A minibinder against a LytR C-terminal domain

The starting design was a 70-residue minibinder that laid its beta strands against a LytR C-terminal domain-containing protein from a Gemmatimonadales bacterium.

The target sequence: MALLARRSPEPPRSATPAIPEPGRRITVEVLNGTPRPGAARAGTRLLRRRGIDVVFYGNADSAVSATEIIVRRGETARGREVRAALGVGRIVLATDTLRRVDVSVVLGPDFTPAGEFYP

The starting binder: MDKKYYIEKVEDGDLKGYQLKDKDNTIYVTIAKGKDGKIYLDIYSPEKPILDYAVELTPEELKKLLELLQ

A model of the two together, with the target as the first chain:
Amino acid sequence: MALLARRSPEPPRSATPAIPEPGRRITVEVLNGTPRPGAARAGTRLLRRRGIDVVFYGNADSAVSATEIIVRRGETARGREVRAALGVGRIVLATDTLRRVDVSVVLGPDFTPAGEFYP
Amino acid sequence: MDKKYYIEKVEDGDLKGYQLKDKDNTIYVTIAKGKDGKIYLDIYSPEKPILDYAVELTPEELKKLLELLQ
Repeated sequence: MALLARRSPEPPRSATPAIPEPGRRITVEVLNGTPRPGAARAGTRLLRRRGIDVVFYGNADSAVSATEIIVRRGETARGREVRAALGVGRIVLATDTLRRVDVSVVLGPDFTPAGEFYP
Repeated sequence: MDKKYYIEKVEDGDLKGYQLKDKDNTIYVTIAKGKDGKIYLDIYSPEKPILDYAVELTPEELKKLLELLQ
């Protein structure tokens, strides 16, 4: 008999009802560094569904060969949280406190969400 | 309270549109048009992530809805 074991990331065990002051969301921008239209929107919707506050999406200044997760403020742990939600990307620390976000995600061709980019 | 929304232009390759949001970033509504001529409309709230819904409309469908409001 085939045994199917499929492991998803486990949710946190403490599920105390949230009080409406989380206050500490990592704010993210998602930038399209691929030639594919809609990649930034697709990445944005993916991250938002996974609890990441994507406050802006748009075009990157230039194409990239692979997805970069750029930590603008705070610790590299913020980059790891975004990478866990996105599923791909190299974490880079490039602090810039004048940016409006904590993390900039520059999507490269290695970002390939299931389905269409336009849903 | 008076809910005021602000509009910001967004681009994602050939997908061009606008994102409407409040000053506290509690709701985002995006409308964008692709090169295929279709209109993509979505709504999201970081406080209620289950509200991340998206629909696809033709320009004719959107125009018809606006005409019906006359």

The binder's first strand ran beside the target's Phe56 to Asn59, and its Asp12 met the start of a target helix. Later strands faced the target's Val55 and a row of arginines, Arg41, Arg45, Arg48 and Arg49. Every structure and change in binding here was computed, not measured. Each step was compared with the parent sequence, the best design up to that point.

The first step combined D12Y, D42Q and D52Y. Asp12 had hydrogen-bonded to the target's Asn32 and its backbone from Gly38 to Arg41, Asp42 had paired with target Arg41, and Asp52 with Arg45 and Arg49. The variant was predicted to associate less readily than the parent sequence. It had no reliable pose. Stripping acids from opposite a basic surface probably hurt, though no single mutation could be blamed.

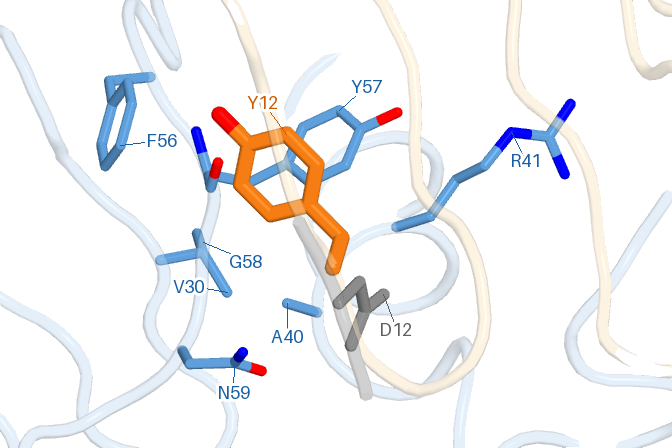
D12Y overlaid on the parent's pose near target Ala40, Arg41 and Tyr57, with the old side chain gray, the new one orange and target residues blue. The close-ups each come from a single predicted structure, whose polar contacts are dashed; the description keeps to bonds found in a majority of the models.

Next came K21R and Y28L. Lys21 had hydrogen-bonded to the backbone of target Val55, close to Arg100, while Tyr28 had rested on Val55 and bonded to Asp53. The computed verdict was impaired binding. The model could not place this variant with confidence, so the cause stayed unclear.

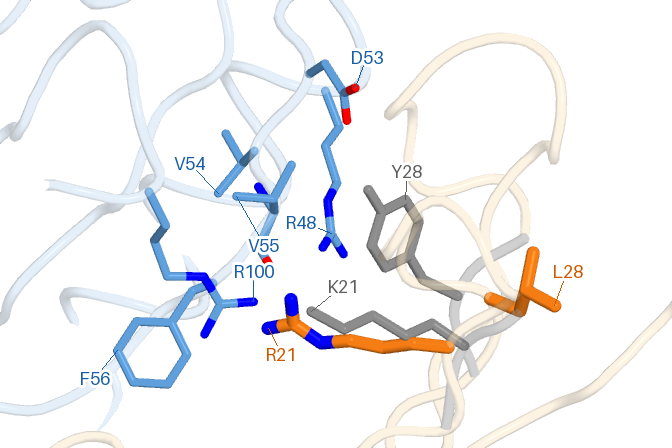
Y28L and K21R overlaid on the parent's pose near target Asp53, Val55 and Arg100.

K21R was then joined by Y40E and A54S. Tyr40 had lain against the target's Arg41 and Tyr118, and Ala54 had grazed Arg41 and Arg45. Set against the parent sequence, predicted binding was about the same, and the parent stayed. The pose shifted, Arg21 lacked the lysine's backbone bond, and Glu40 traded the Tyr118 contact for a salt bridge to Arg41. Binder Asp42 also reached Arg45, so gains and losses may have cancelled.

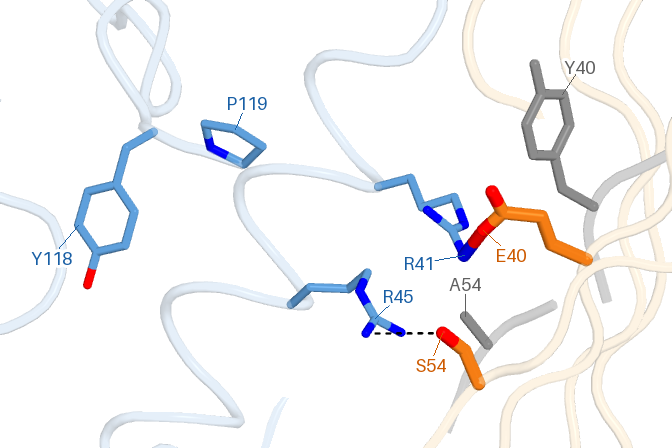
Y40E and A54S beside target Arg41, Arg45 and Tyr118.

E8W, D12I and D14V replaced Glu8, which touched target Phe56, Asp12 at the target helix, and Asp14, which touched target Pro37. In silico, affinity declined, and no dependable pose emerged. An aspartate can accept hydrogen bonds from the exposed backbone amides that begin a helix. Isoleucine cannot, which may have contributed.

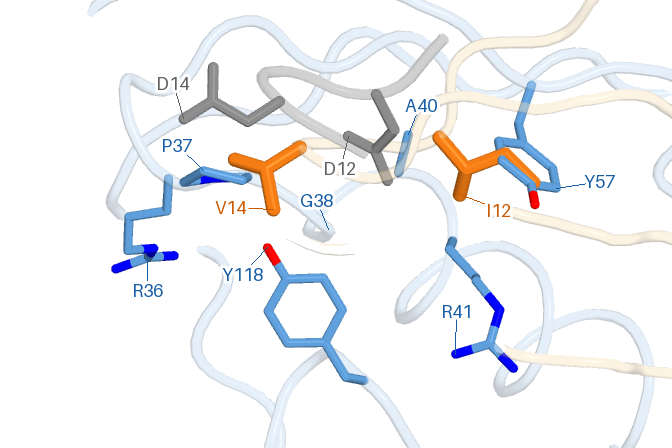
D12I and D14V overlaid on the parent's pose near target Pro37, Gly38 and Arg41.

The following step brought together D2E, K21R and N25K. Asp2 had no lasting target contact, Lys21 had its backbone bond to target Val55, and Asn25 only brushed that valine. Predicted affinity was far higher, and this became the parent sequence. The pose shifted, with Lys25 lightly touching the target's Thr27 and Val55, and Arg21 still near the like charge of Arg100. These contacts did not explain the gain, and no one mutation could take credit.

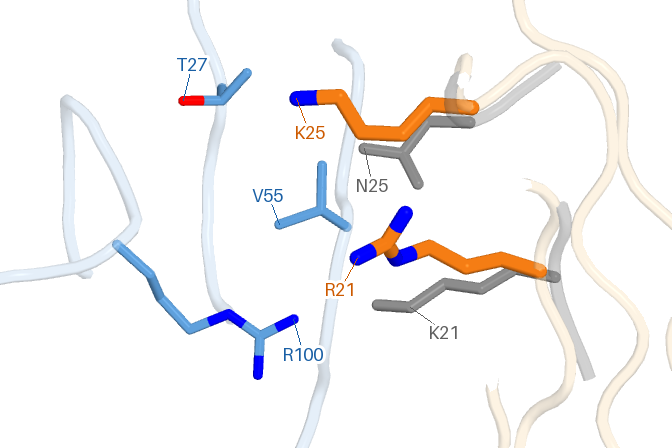
N25K and K21R with target Thr27, Val55 and Arg100.

Then came E11K, A32Y and A54D. Glu11 had bonded backbone to backbone with target Asn59, Ala32 had no steady contact, and Ala54 now sat against target Arg45. This variant was predicted to associate far less readily than its parent. Asp54 formed salt bridges to Arg41 and Arg45, and Tyr32 engaged Arg41 and Pro119. However, Lys11 lost the backbone bond, and the binder's Leu15 and Tyr40 lost Arg41, so new contacts may have displaced better ones.

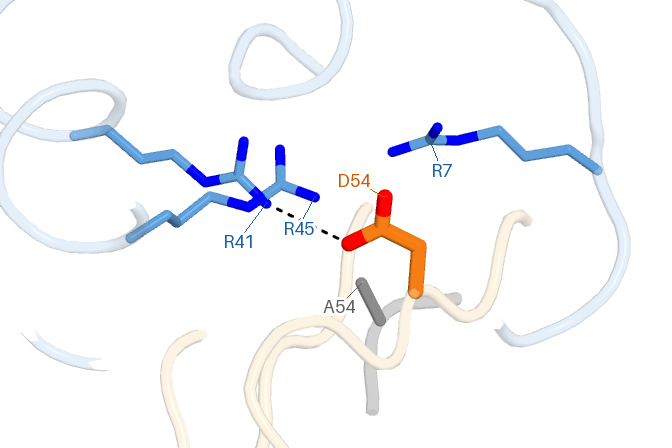
A54D near target Arg41 and Arg45, with the old binder overlaid on the new pose.

D12L, Y40L and A54V changed the binder residues meeting the target's helix start, Arg41 and Arg45, respectively. The computed verdict was severe impairment, with no trustworthy pose. Asp12 had again been replaced in a losing variant, which suggested that it mattered, though it was never changed alone.

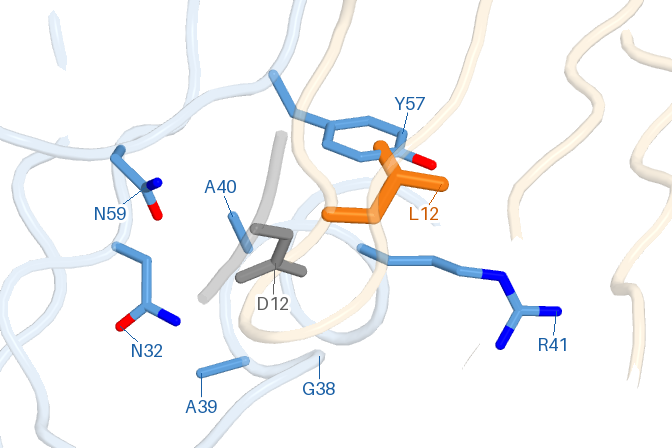
D12L overlaid on the parent's pose near target Asn32 and Gly38 to Arg41.

E11K and A54D returned as a pair, at the positions touching target Asn59 and Arg45. Modelled binding was essentially indistinguishable from that of the parent sequence, which was kept. Lys11 retained the backbone bond, which needs no particular side chain, and Asp54 paired with Arg45. Binder Gln19 lost its bond to target Arg48, perhaps offsetting that gain. The comparison implicated A32Y in the earlier large loss.

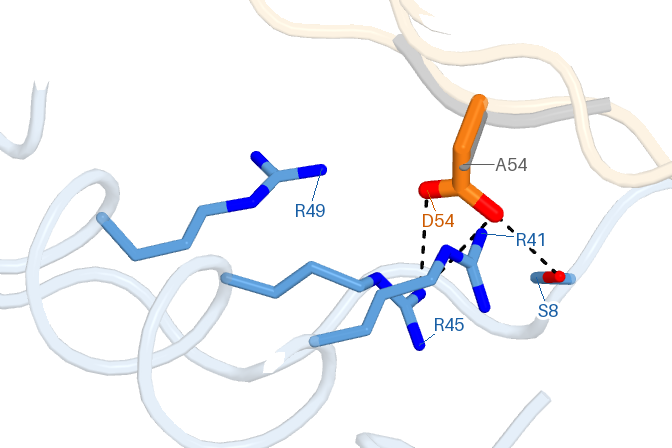
A54D near target Arg41, Arg45 and Arg49, with the old binder overlaid on the new pose.

The next mutations were L20I, at a position without steady target contact, and A54E, opposite target Arg45. In silico, affinity fell steeply. Yet Glu54 made salt bridges to both Arg41 and Arg45. The longer acid may have fitted poorly, or the branched isoleucine may have disturbed the binder's own sheet. The contacts did not settle it.

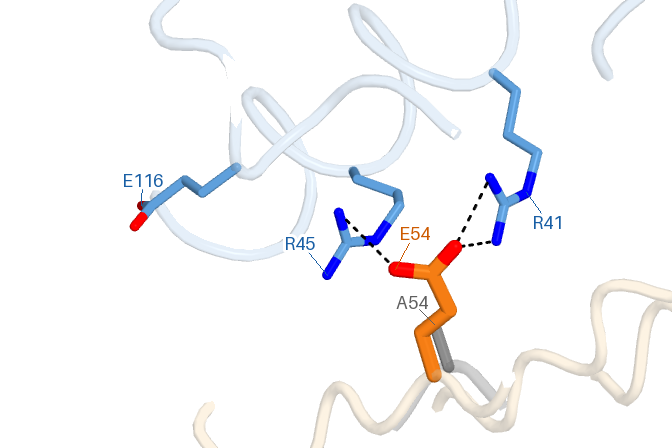
A54E with target Arg41, Arg45 and Glu116.

R21K restored the lysine near target Arg100, while Y40W enlarged the ring lying on target Arg41. Predicted affinity was far lower, and the binder's placement became uncertain. Tryptophan may have crowded Arg41, or the reversion may have undone part of the earlier gain.

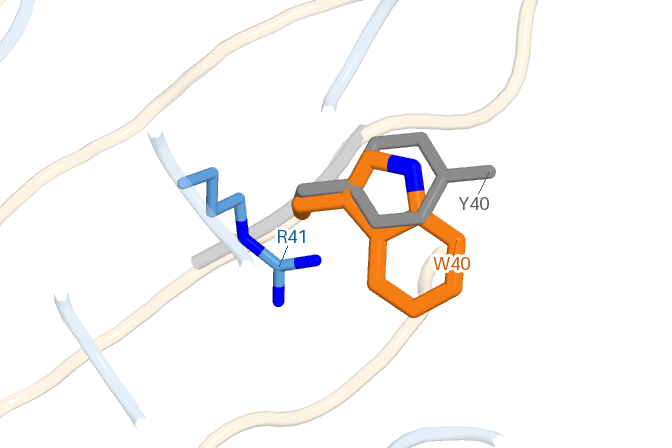
Y40W overlaid on the parent's pose beside target Arg41.

A32Y was then tested alone, replacing an alanine that had no regular contact with the target. The variant was predicted to associate much less readily. Tyr32 lay against target Arg41 and hydrogen-bonded to it, but binder Leu15 lost that arginine, and Val10 and Asp12 lost contact with target Phe56 and Tyr57, respectively. The bulky ring apparently gained its own contacts at the expense of the surrounding fit.

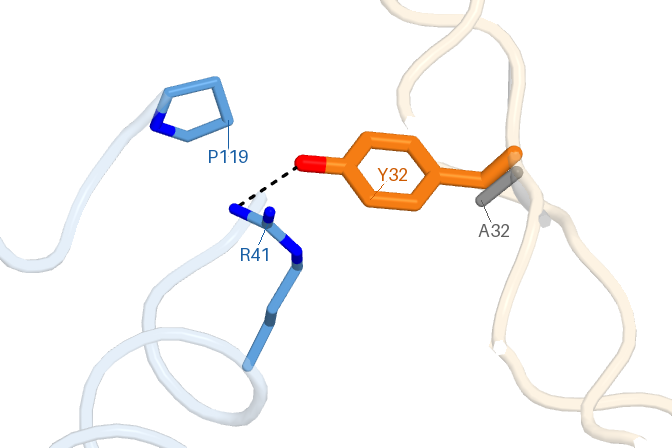
A32Y near target Arg41 and Pro119, with the old binder overlaid on the new pose.

Y28F and E67K followed. Tyr28 had touched target Val55 and bonded to Asp53, while Glu67, in the binder's helix, had no steady contact. The computed verdict was improvement, and both were carried forward. Phe28 kept Val55, and binder Tyr44 took over the bond to Asp53. That handover had also occurred in the steps with an acid at position 54, so it did not explain the gain by itself. The hydroxyl seemed dispensable, but E67K might also have contributed.

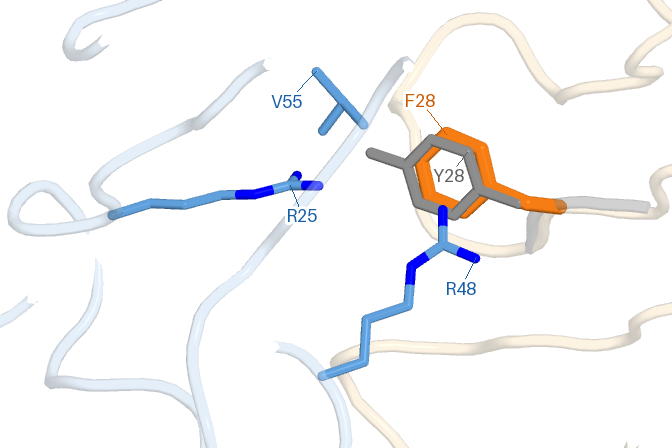
Y28F near target Arg25, Arg48 and Val55, with the old binder overlaid on the new pose.

F28M alone then replaced the ring resting on target Val55. Set against the parent sequence, its predicted binding was superior, and it became the new parent. Met28 touched the same valine, and its flexible chain may simply have fitted better. Leucine had appeared here in a losing pair, so not every hydrophobic residue could be assumed to serve.

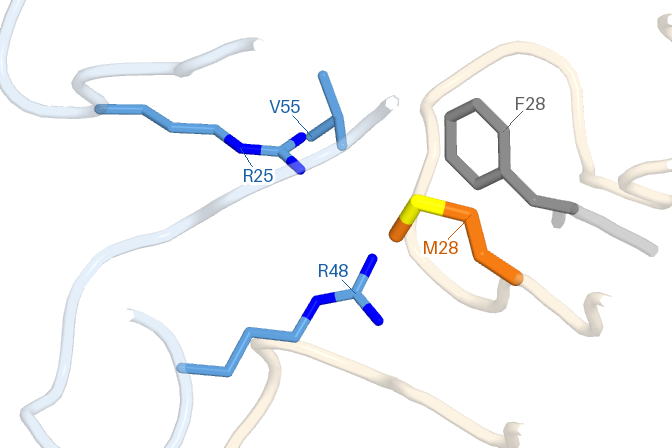
F28M with target Arg25, Arg48 and Val55.

P46R and L51E changed a loop proline that now lay against target Asp53 and a strand leucine with no lasting target contact. In silico, affinity dropped sharply. Arg46 paired with Asp53 but came close to the like charge of target Arg25. Meanwhile, binder Val10 lost Phe56 and Tyr57, and Gln19 lost its bond to the Val55 backbone, suggesting that the binder had pulled away from that target strand.

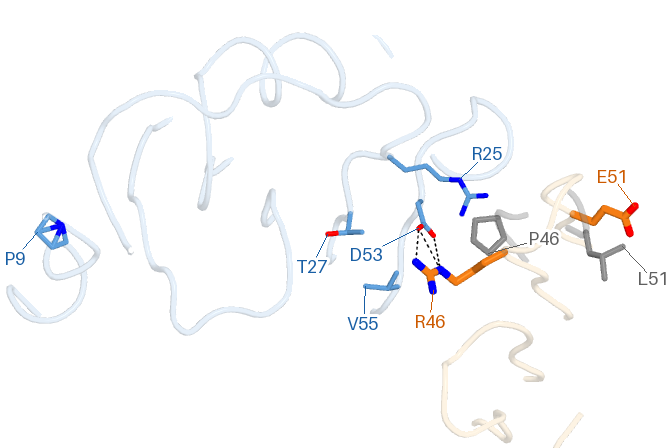
P46R and L51E with target Arg25, Asp53 and Val55.

L51E was also paired with T26S, where neither original residue steadily touched the target. Predicted affinity was again far lower. The new residues made no steady contacts either, so the interface offered no explanation. With L51E common to both large losses, the leucine may have supported the binder's own fold.

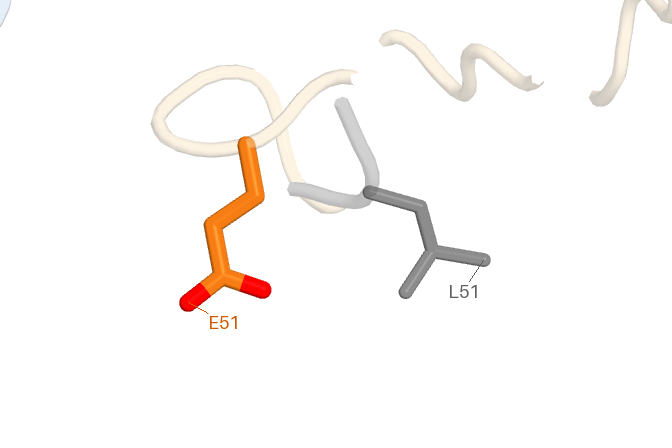
L51E, with the old binder overlaid on the new pose and no target residue close enough to draw.

P46R by itself replaced the proline on target Asp53. The variant was predicted to associate less readily, though the loss was smaller than with L51E. Arg46 again paired with Asp53, and the same Val10 and Gln19 contacts disappeared. Proline's rigidity may have helped to position the binder in a way that a salt bridge could not replace.

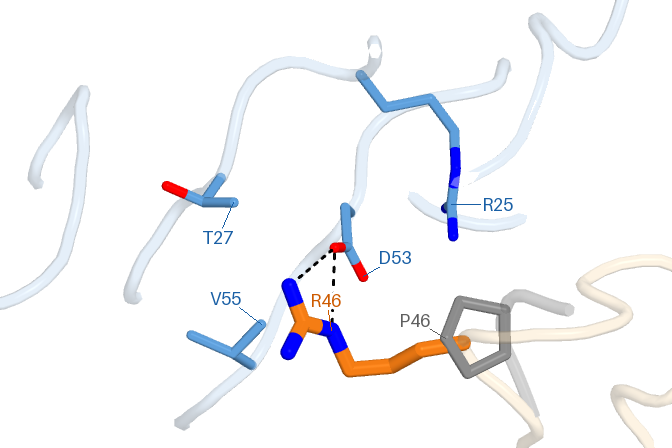
P46R near target Arg25, Asp53 and Val55, with the old binder overlaid on the new pose.

The best design overall was the F28M variant, which differed from the start by D2E, K21R, N25K, Y28M and E67K. It had a confidently modelled interface and was predicted to bind far better than the starting design.

Its sequence: MEKKYYIEKVEDGDLKGYQLRDKDKTIMVTIAKGKDGKIYLDIYSPEKPILDYAVELTPEELKKLLKLLQ

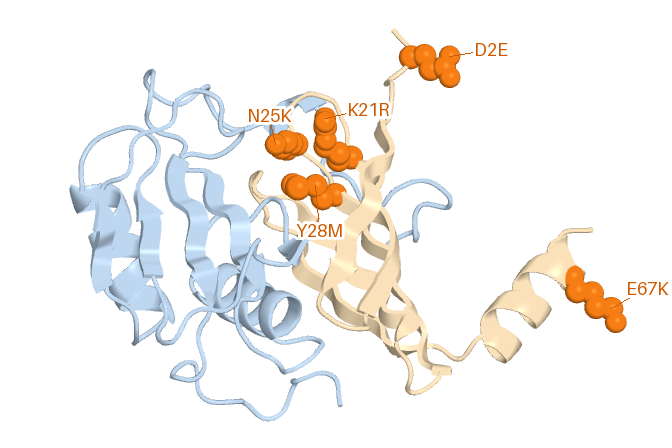
The final complex, with the target pale blue, the binder pale orange and side chains that differ from the start shown as orange spheres.

What did this target want? The predictions favored keeping the binder's Asp12 at the start of the target helix, Val10 against Phe56 and Tyr57, and the backbone of position 11 paired with Asn59. Around target Arg41, the favored design kept Leu15 and Tyr40 for packing, Asp42 for charge and a small residue at position 32. Near target Val55 and Asp53, the predictions favored methionine at binder position 28 and proline at 46, with Tyr44 supplying a hydrogen bond. Arg21 and Lys25 were favored only as part of a group.

The changes to avoid were hydrophobic replacements for Asp12, a bulky ring at position 32, arginine at 46 and probably an acid at 51. Although the target surface was rich in arginine, no variant that added an acid opposite it improved predicted binding. New salt bridges appeared to count for less than preserving the fit of the binder's strands.